# Designing a nanobody against an Actinomycetota metallopeptidase family protein

Target, the metallopeptidase family protein: MSFEQHVRAALDSLPPRLAAALDNVAVVIEDEHADDPDLFGLYEGVPLPERGDMAGELPDRITIFRLPLEEEFPDPVDLEREIRVTVLHELGHYFGLDEERLAELGYE

Starting nanobody, numbered sequentially along the chain: QLQLVESGGGLVQAGGSMRLSCAASGTPVRFRMGWHRQAPGKQRELVAKIGRAGNVYDDSVKGRFTISRDNTKNTVYLQMNSLKVEDTAVYYCAASGRVWREDDYWGQGTQVTVSS

Computed backbone of the complex, before any changes:
């Protein structure tokens, strides 16, 4: 199964409320971040809690970095799980959710 | 959540060696693991960190200190050789996130004292 197929499967497994947020977010795959090759994921945009007068805008892009993820999680089941965790983390922090709340949403 | 516990510090003579250990609970592979130190009256500074592009060391410890991780990836070590009085500090295990805006985690620190 290719890395892209793992990303798609992880995205398809998200809780419906978070999956709906992806309609306004580009999810892209890159091999690694140019300046920080250890990053698993990067969100580019302004989170809702920090936008103030711009409330309601969504993040522009989430990037998933293939090489660091594949290196740490060579098992495909672990890899797909960690991709889902990476995406959930970025979306959750955009909405101002703490780690406890993210865990609750991840089981819905 | 990630919890970090340092051990291995203490008193050592200049020229000696010491190994620090950092036991991590949770999922340490989701973090960039490293060691920092704070000498009296100074700011906390990076000593070493593990990285995909190679381990990173402060210039003052290059060739004397080695960072490593065990096979389970739950324990990070700092091997300190050829110790100098200037290495006297509180040493902290640190973990920084590998995703956007993840909190940093710090151990409570372990004292290393190098006597002449």
């Amino acid at each position: 199964m290719s890395f892209e197929q793992h990303v798609r499967a992880a995205l398809d497994s998200l809780p419906p409320r978070l999956a709906a947020a992806l309609d306004n977010v580009a999810v892209v795959i890159e091999d690694e971040h140019a300046d920080d090759p250890d990053l698993f994921g990067l969100y580019e945009g302004v989170p809702l809690p920090e936008r103030g007068d711009m409330a309601g805008e969504l993040p522009d892009r989430i990037t998933i970095f293939r090489l660091p993820l594949e290196e740490e999680f060579p098992d495909p089941v672990d890899l797909e799980r960690e991709i889902r965790v990476t995406v959930l983390h970025e979306l959750g922090h955009y909405f101002g959710l703490d780690e406890e709340r993210l865990a609750e949403l991840g089981y819905e | 959540q990630l919890q970090l516990v340092e051990s291995g510090g203490g008193l050592v003579q200049a020229g000696g060696s010491m190994r620090l250990s950092c036991a991590a609970s949770g999922t340490p592979v989701r973090f960039r693991m490293g060691w920092h130190r704070q000498a009296p009256g100074k700011q906390r500074e990076l000593v070493a960190k593990i990285g995909r592009a190679g381990n990173v060391y402060d210039d003052s410890v290059k060739g004397r200190f080695t960072i490593s991780r065990d096979n389970t990836k739950n324990t990070v070590y700092l091997q300190m050789n050829s110790l100098k009085v200037e290495d006297t500090a509180v040493y902290y295990c640190a973990a920084s996130g590998r995703v956007w805006r993840e909190d940093d985690y710090w151990g409570q620190g372990t004292q290393v004292t190098v006597s002449s």

Nothing here was tested in a laboratory: all structures and effects on binding are a model's predictions.

## The CDR1 and CDR3 loops

Q: Round 1 tries V29H/R98Y/W100L. Binder Val29 rests on target Phe73, Arg98 pairs with target Glu72 and hydrogen-bonds to the target backbone, and Trp100 lies against target Leu42, Tyr43, Pro47 and His93. What happens?

A: The calculation strongly disfavors the variant, so the starting design remains the current lead. No reliable binding position emerges. Losing Arg98's salt bridge may contribute, but the swaps cannot be judged separately.

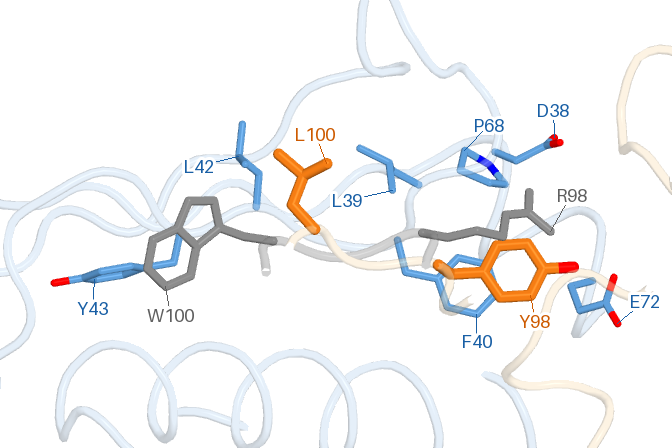
R98Y and W100L near target Phe40, Leu42, Tyr43 and Glu72, with old side chains gray, new ones orange and target residues blue. Each close-up shows one of several predicted models, with close polar atoms joined by dashes; the text follows the consensus of the predictions, so the two can differ.

Q: Binder Arg30 and Arg32 form salt bridges with target Glu82 and Asp36, respectively. How does R30A/R32Y/W100Y fare in round 2, which also shrinks the ring lying against target Leu42 and Tyr43?

A: It is expected to reduce affinity greatly and is dropped. The model cannot place this nanobody with confidence, perhaps because it has less positive charge to offer an acidic surface.

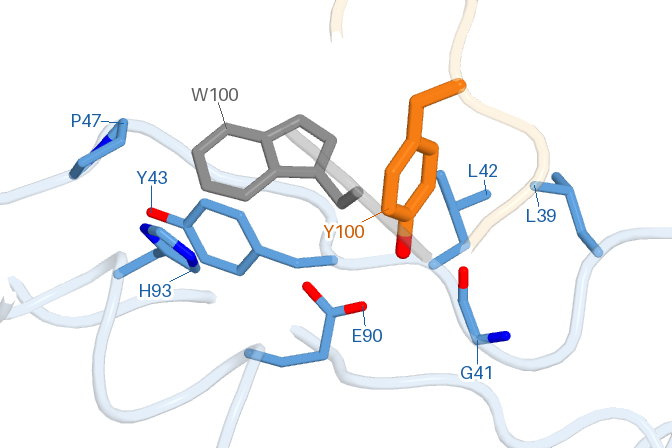
W100Y, overlaid on the earlier design's pose, near target Leu42, Tyr43, Pro47 and His93.

Q: Round 3 makes one swap, V29G, removing the side chain that rests on target Phe73. What is the effect?

A: The calculation favors it, and it becomes the current lead. Gly29 only grazes the target, but binder Thr27 now meets target Phe73, while binder Arg30 and Val99 settle against target Glu82 and Glu90. Binder Arg32 loses its packing against target Asp38. A smaller, more flexible residue probably lets its neighbors fit more closely.

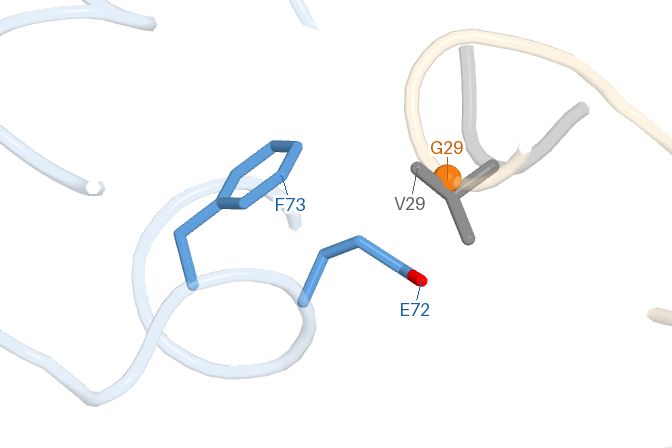
V29G beside target Glu72 and Phe73.

## Across the three CDRs

Q: Round 4 tests A53K/G97R/W100G. Binder Ala53 brushes target Pro37, and Gly97 has no lasting partner. Binder Trp100 covers the patch around target Tyr43, its backbone bonding to target Glu90 and His93. How does the variant compare?

A: It is expected to enhance affinity, and all three swaps are carried forward. Lys53 forms a salt bridge with target Glu32, Arg97 hydrogen-bonds to target His89 and Tyr107, and Gly100 pairs backbone to backbone with target Gly41. These polar links may outweigh the loss of the tryptophan's packing and of binder Arg101's bridge to target Glu50.

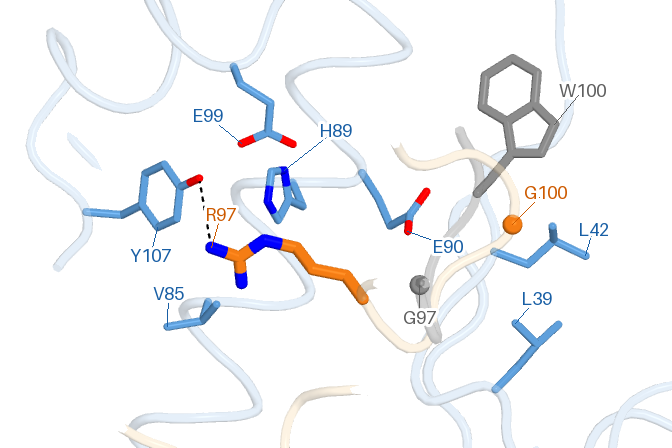
W100G and G97R with target Leu42, His89, Glu90 and Tyr107.

Q: Binder Phe31 makes no stable contact with the target. What does adding a hydroxyl, F31Y, do in round 5?

A: Predicted affinity is essentially unchanged, and the current lead stays. Tyr31 finds no partner either, which probably explains the result, although binder Arg97 stops leaning on target Tyr107.

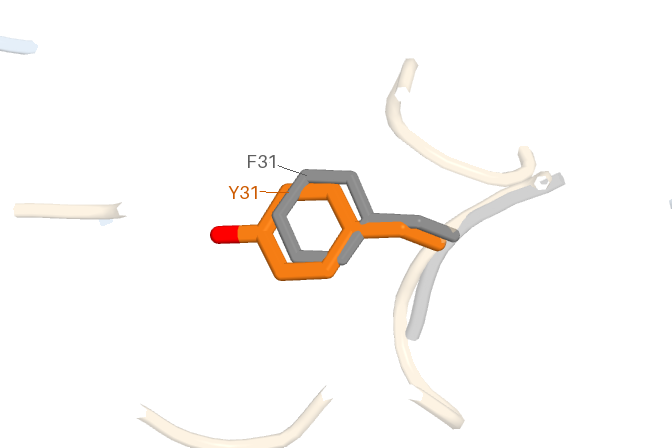
F31Y, with no target residue near enough to draw.

Q: Round 6 introduces G29S/R30Y/V99W. Binder Gly29 skims target Phe73, Arg30 pairs with target Glu82 and touches Val85 near target Arg81, and Val99 sits against target Glu90. Which way does the prediction move?

A: The combination is disfavored by the calculation and set aside. Trp99 reaches target Val85, Thr86 and His89, but Ser29 has no regular partner and Tyr30 makes only glancing contacts. The lost salt bridges, from binder Arg30 and from framework Arg69 to target Glu72, may cost more than the new packing returns.

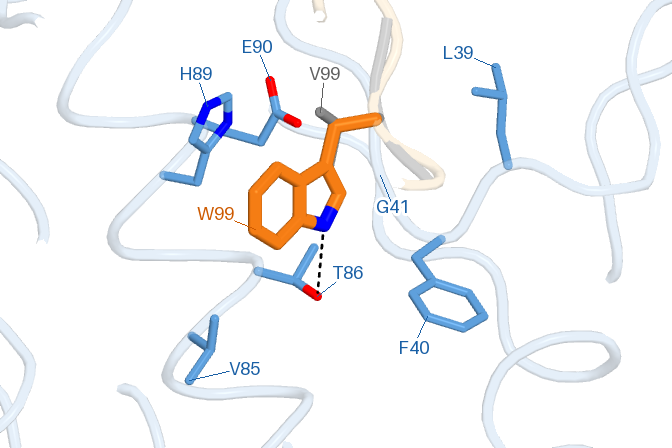
V99W near target Val85, Thr86, His89 and Glu90.

Q: Binder Pro28 and Phe31 have no persistent contacts, while Arg32 pairs with target Asp36. What follows from P28I/F31Y/R32V in round 7?

A: Affinity is expected to rise, making this the current lead. Val32 nestles against target Asp38, and framework Asn71 gains a hydrogen bond to target Glu72. Ile28 and Tyr31 remain unengaged. Since F31Y alone was neutral, the gain plausibly involves the other swaps, perhaps through loop shape.

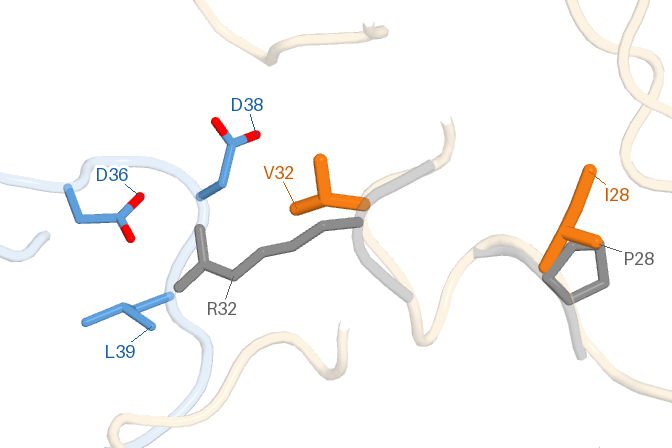
R32V and P28I with target Asp36, Asp38 and Leu39.

Q: Round 8 places a negative charge in CDR2 with V56E, where the valine has no regular target partner. Does it matter?

A: The calculation is indifferent, and the swap is not kept. Glu56 also stays out of contact, presumably too far away for its charge to count. A few contacts shift elsewhere with no net effect.

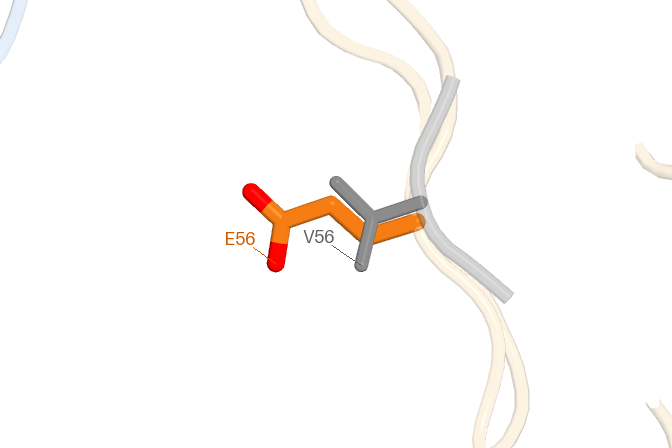
V56E, with no target residue within drawing range.

## CDR3 and its neighboring loops

Q: Round 9 applies E102G/D103P/D104T. Binder Asp103 lies against the similarly charged target Glu99, while Glu102 and Asp104 hold no lasting contacts. What is the result?

A: This set is favored by the calculation and joins the current lead. Pro103 keeps the contact with target Glu99 without the charge conflict. Binder Leu2, Arg30 and Tyr31 gain hydrogen bonds to Glu108, the target's last residue. Removing three carboxylates likely eases repulsion from the acidic surface.

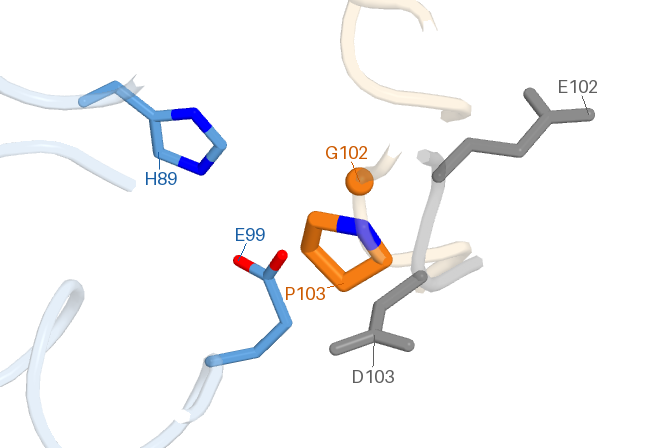
D103P and E102G near target His89 and Glu99.

Q: Binder Thr27 touches target Phe73, Gly51 grazes target Asp38, and Gly100 bonds to the backbone of target Gly41. How does round 10, T27Y/G51D/G100W, turn out?

A: It is expected to reduce affinity, so the current lead holds. Trp100 again covers target Leu42 and Tyr43, and Tyr27 hydrogen-bonds to target Glu72. However, Asp51 puts negative charge beside target Asp38, and the newly gained bonds to target Glu108 disappear. Either change could offset the added contacts.

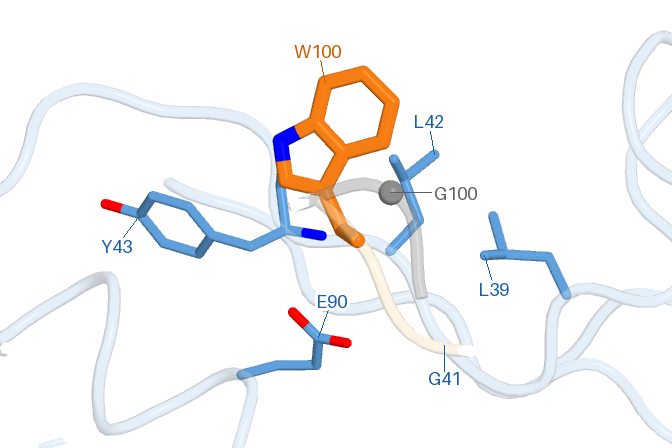
G100W beside target Gly41, Leu42, Tyr43 and Glu90.

Q: Round 11 replaces three binder arginines through R30Y/R97K/R101K. Arg30 engages target Glu82, Val85 and Glu108; Arg97 holds target Tyr107 and Glu108; Arg101 lies on target Tyr43 and His93 and bonds to the Gly45 backbone. What does the model predict?

A: A large drop in affinity is expected, and the swaps are discarded. Tyr30 trades the salt bridge to target Glu82 for a hydrogen bond, Lys97 retains only packing against target Glu108, and Lys101 disengages. Lysine preserves charge but apparently cannot reproduce the bonding of arginine's flat guanidinium group.

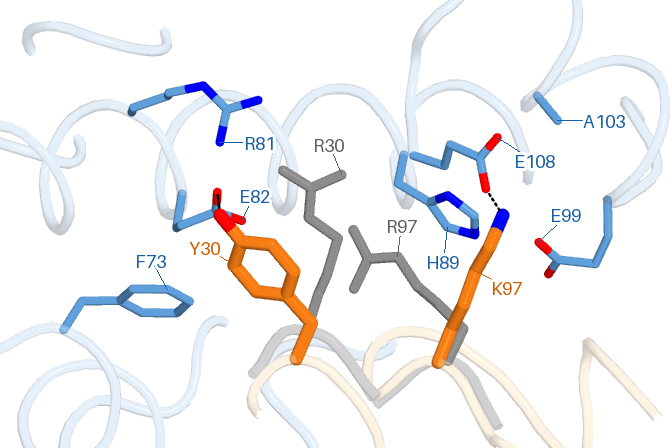
R30Y and R97K with target Phe73, Glu82, His89 and Glu108.

Q: Binder Gly29 lightly touches target Glu72 and Phe73, Arg97 holds the target's tail, and Val99 meets target Gly41 and Glu90. What comes of G29H/R97G/V99L in round 12?

A: The calculation disfavors it, leaving the current lead in place. His29 engages target Glu72 and Phe73, and Leu99 reaches target Phe40, Val85, Thr86 and His89. Yet Gly97 lets go of the tail, and binder Gln1 and Leu2 lose their bonds to target Glu108. That network may be worth more than the extra packing.

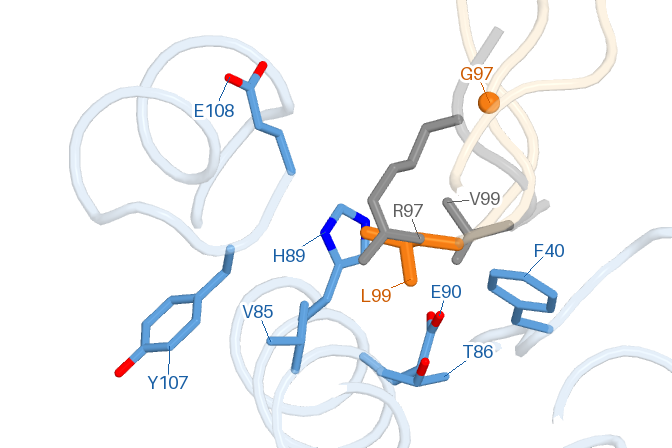
V99L and R97G near target Phe40, Val85, His89, Tyr107 and Glu108.

Q: Round 13 tries R97K/R98N/P103A. Binder Arg97 bonds to target Tyr107, and Pro103 touches target Glu99. Binder Arg98 lies on target Phe40 and forms salt bridges with target Asp38 and Glu72. How does the design respond?

A: It is heavily disfavored by the calculation and goes no further. The modelled complex is too uncertain for its contacts to be read. A short, neutral asparagine could not supply Arg98's salt bridges, which is one plausible cause.

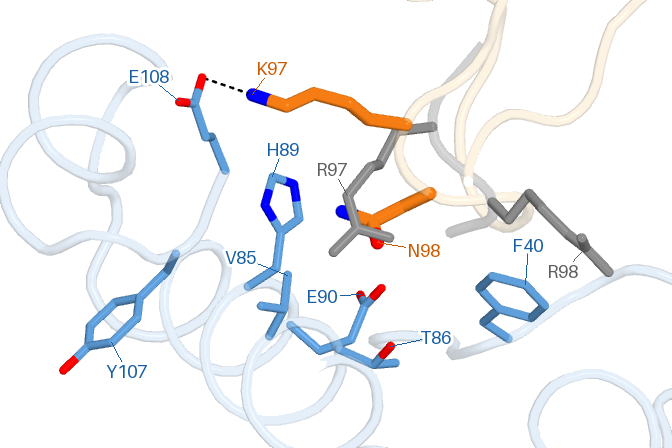
R98N and R97K with target Phe40, His89, Tyr107 and Glu108.

## Around target Phe40, Glu82 and Glu108

Q: Binder Arg30 links target Glu82 and Glu108, Gly51 skims target Asp38, and Gly100 pairs with target Gly41. What does R30L/G51P/G100R do in round 14?

A: The swaps are expected to reduce affinity sharply, and none is retained. Leu30 turns to target Phe40 and Phe73, Pro51 still hardly meets the target, and Arg100 touches target Leu42 but loses the backbone pairing. Several bonds to the target's tail vanish too. Nonpolar contact seems a poor substitute for these polar links.

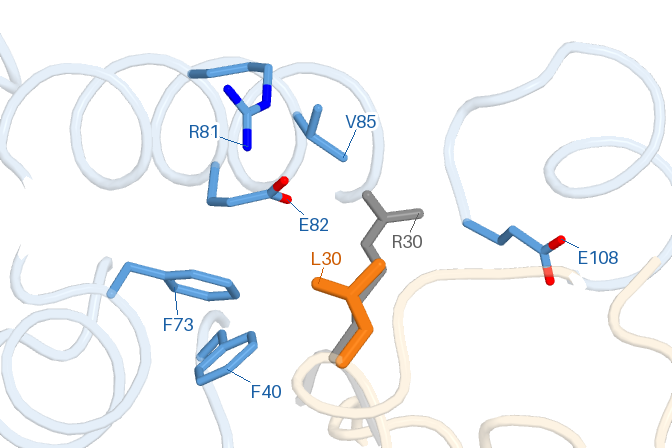
R30L among target Phe40, Phe73, Glu82 and Glu108.

Q: Round 15 tests R97K/R98L/Y105N. Binder Arg97 and Tyr105 hydrogen-bond to target Tyr107 and Glu108, respectively, while Arg98 spans target Asp38, Phe40 and Glu72. What is the verdict?

A: The calculation disfavors this variant by a wide margin, and the current lead stands. No dependable bound arrangement is found. Leucine might pack against target Phe40 but cannot pair with the acids, though the other swaps may share the blame.

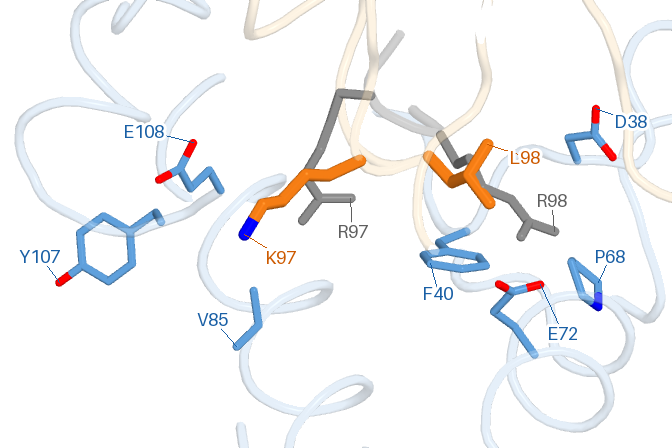
R98L and R97K near target Asp38, Phe40, Glu72 and Tyr107.

Q: Binder Thr27 rests on target Phe73, Tyr31 bonds to the backbone of target Glu108, and Arg101 engages target Tyr43, Gly45 and His93. Where does T27K/Y31K/R101F leave the design in round 16?

A: Reduced affinity is expected, so the swaps are not adopted. Lys27 approaches the positive target Arg81, Lys31 scarcely reaches target Glu108, and Phe101 touches only target Leu42. Local repulsion and lost hydrogen bonds are likely reasons.

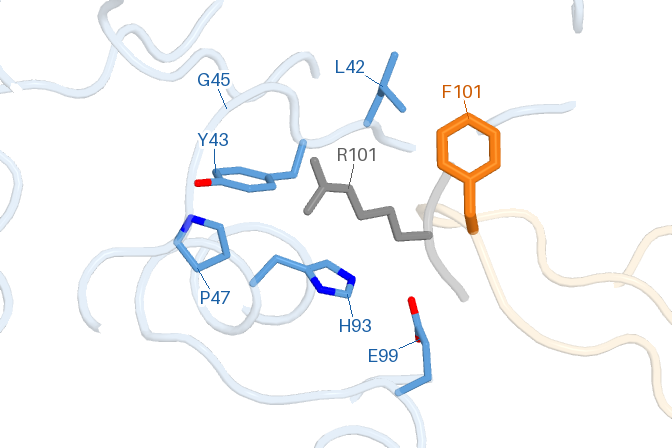
R101F with target Leu42, Tyr43, Gly45 and His93.

## The whole interface

The best design is the one from round 9, which the calculation strongly favors over the start. It carries P28I/V29G/F31Y/R32V/A53K/G97R/W100G/E102G/D103P/D104T, and its interface is predicted with confidence.

Its sequence: QLQLVESGGGLVQAGGSMRLSCAASGTIGRYVMGWHRQAPGKQRELVAKIGRKGNVYDDSVKGRFTISRDNTKNTVYLQMNSLKVEDTAVYYCAASRRVGRGPTYWGQGTQVTVSS

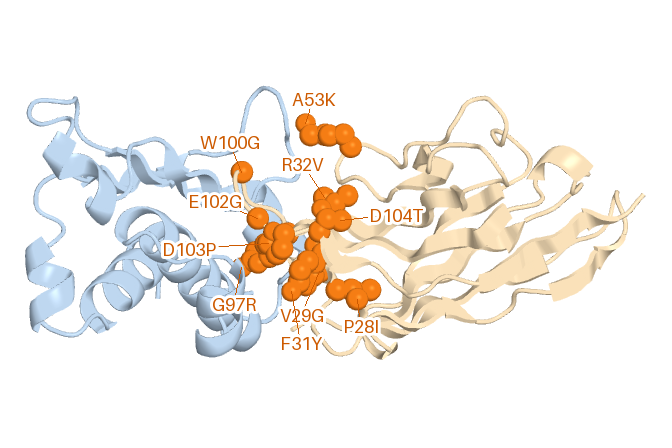
The final complex, with the target pale blue, the binder pale orange and side chains that differ from the start as orange spheres.

The predictions favor a binder that meets this acidic target with well-placed positive side chains. Binder Arg30 pairs with target Glu82, Arg52 with target Glu32 and Glu71, Lys53 with target Glu32, and Arg98 with target Asp38 and Glu72. Binder Arg97 and Arg101 add packing and hydrogen bonds to the target backbone, while the binder's N-terminus, Tyr31 and Tyr105 help hold target Glu108.

Around these anchors, the predictions favor compact, uncharged residues: glycine at binder positions 29 and 100, valine at 32 and 99, and a neutral stretch from 102 to 104. Only Gly29's benefit is isolated by a single swap; the others are inferred from combinations.

The calculation disfavors every variant that replaces binder Arg30, Arg97, Arg98 or Arg101, including those with lysine at 97 or 101, although other swaps always accompany these. It also points away from placing like charges beside target Asp38 or Arg81, and from adding bulk at the expense of salt bridges or the hydrogen bonds to the target's tail.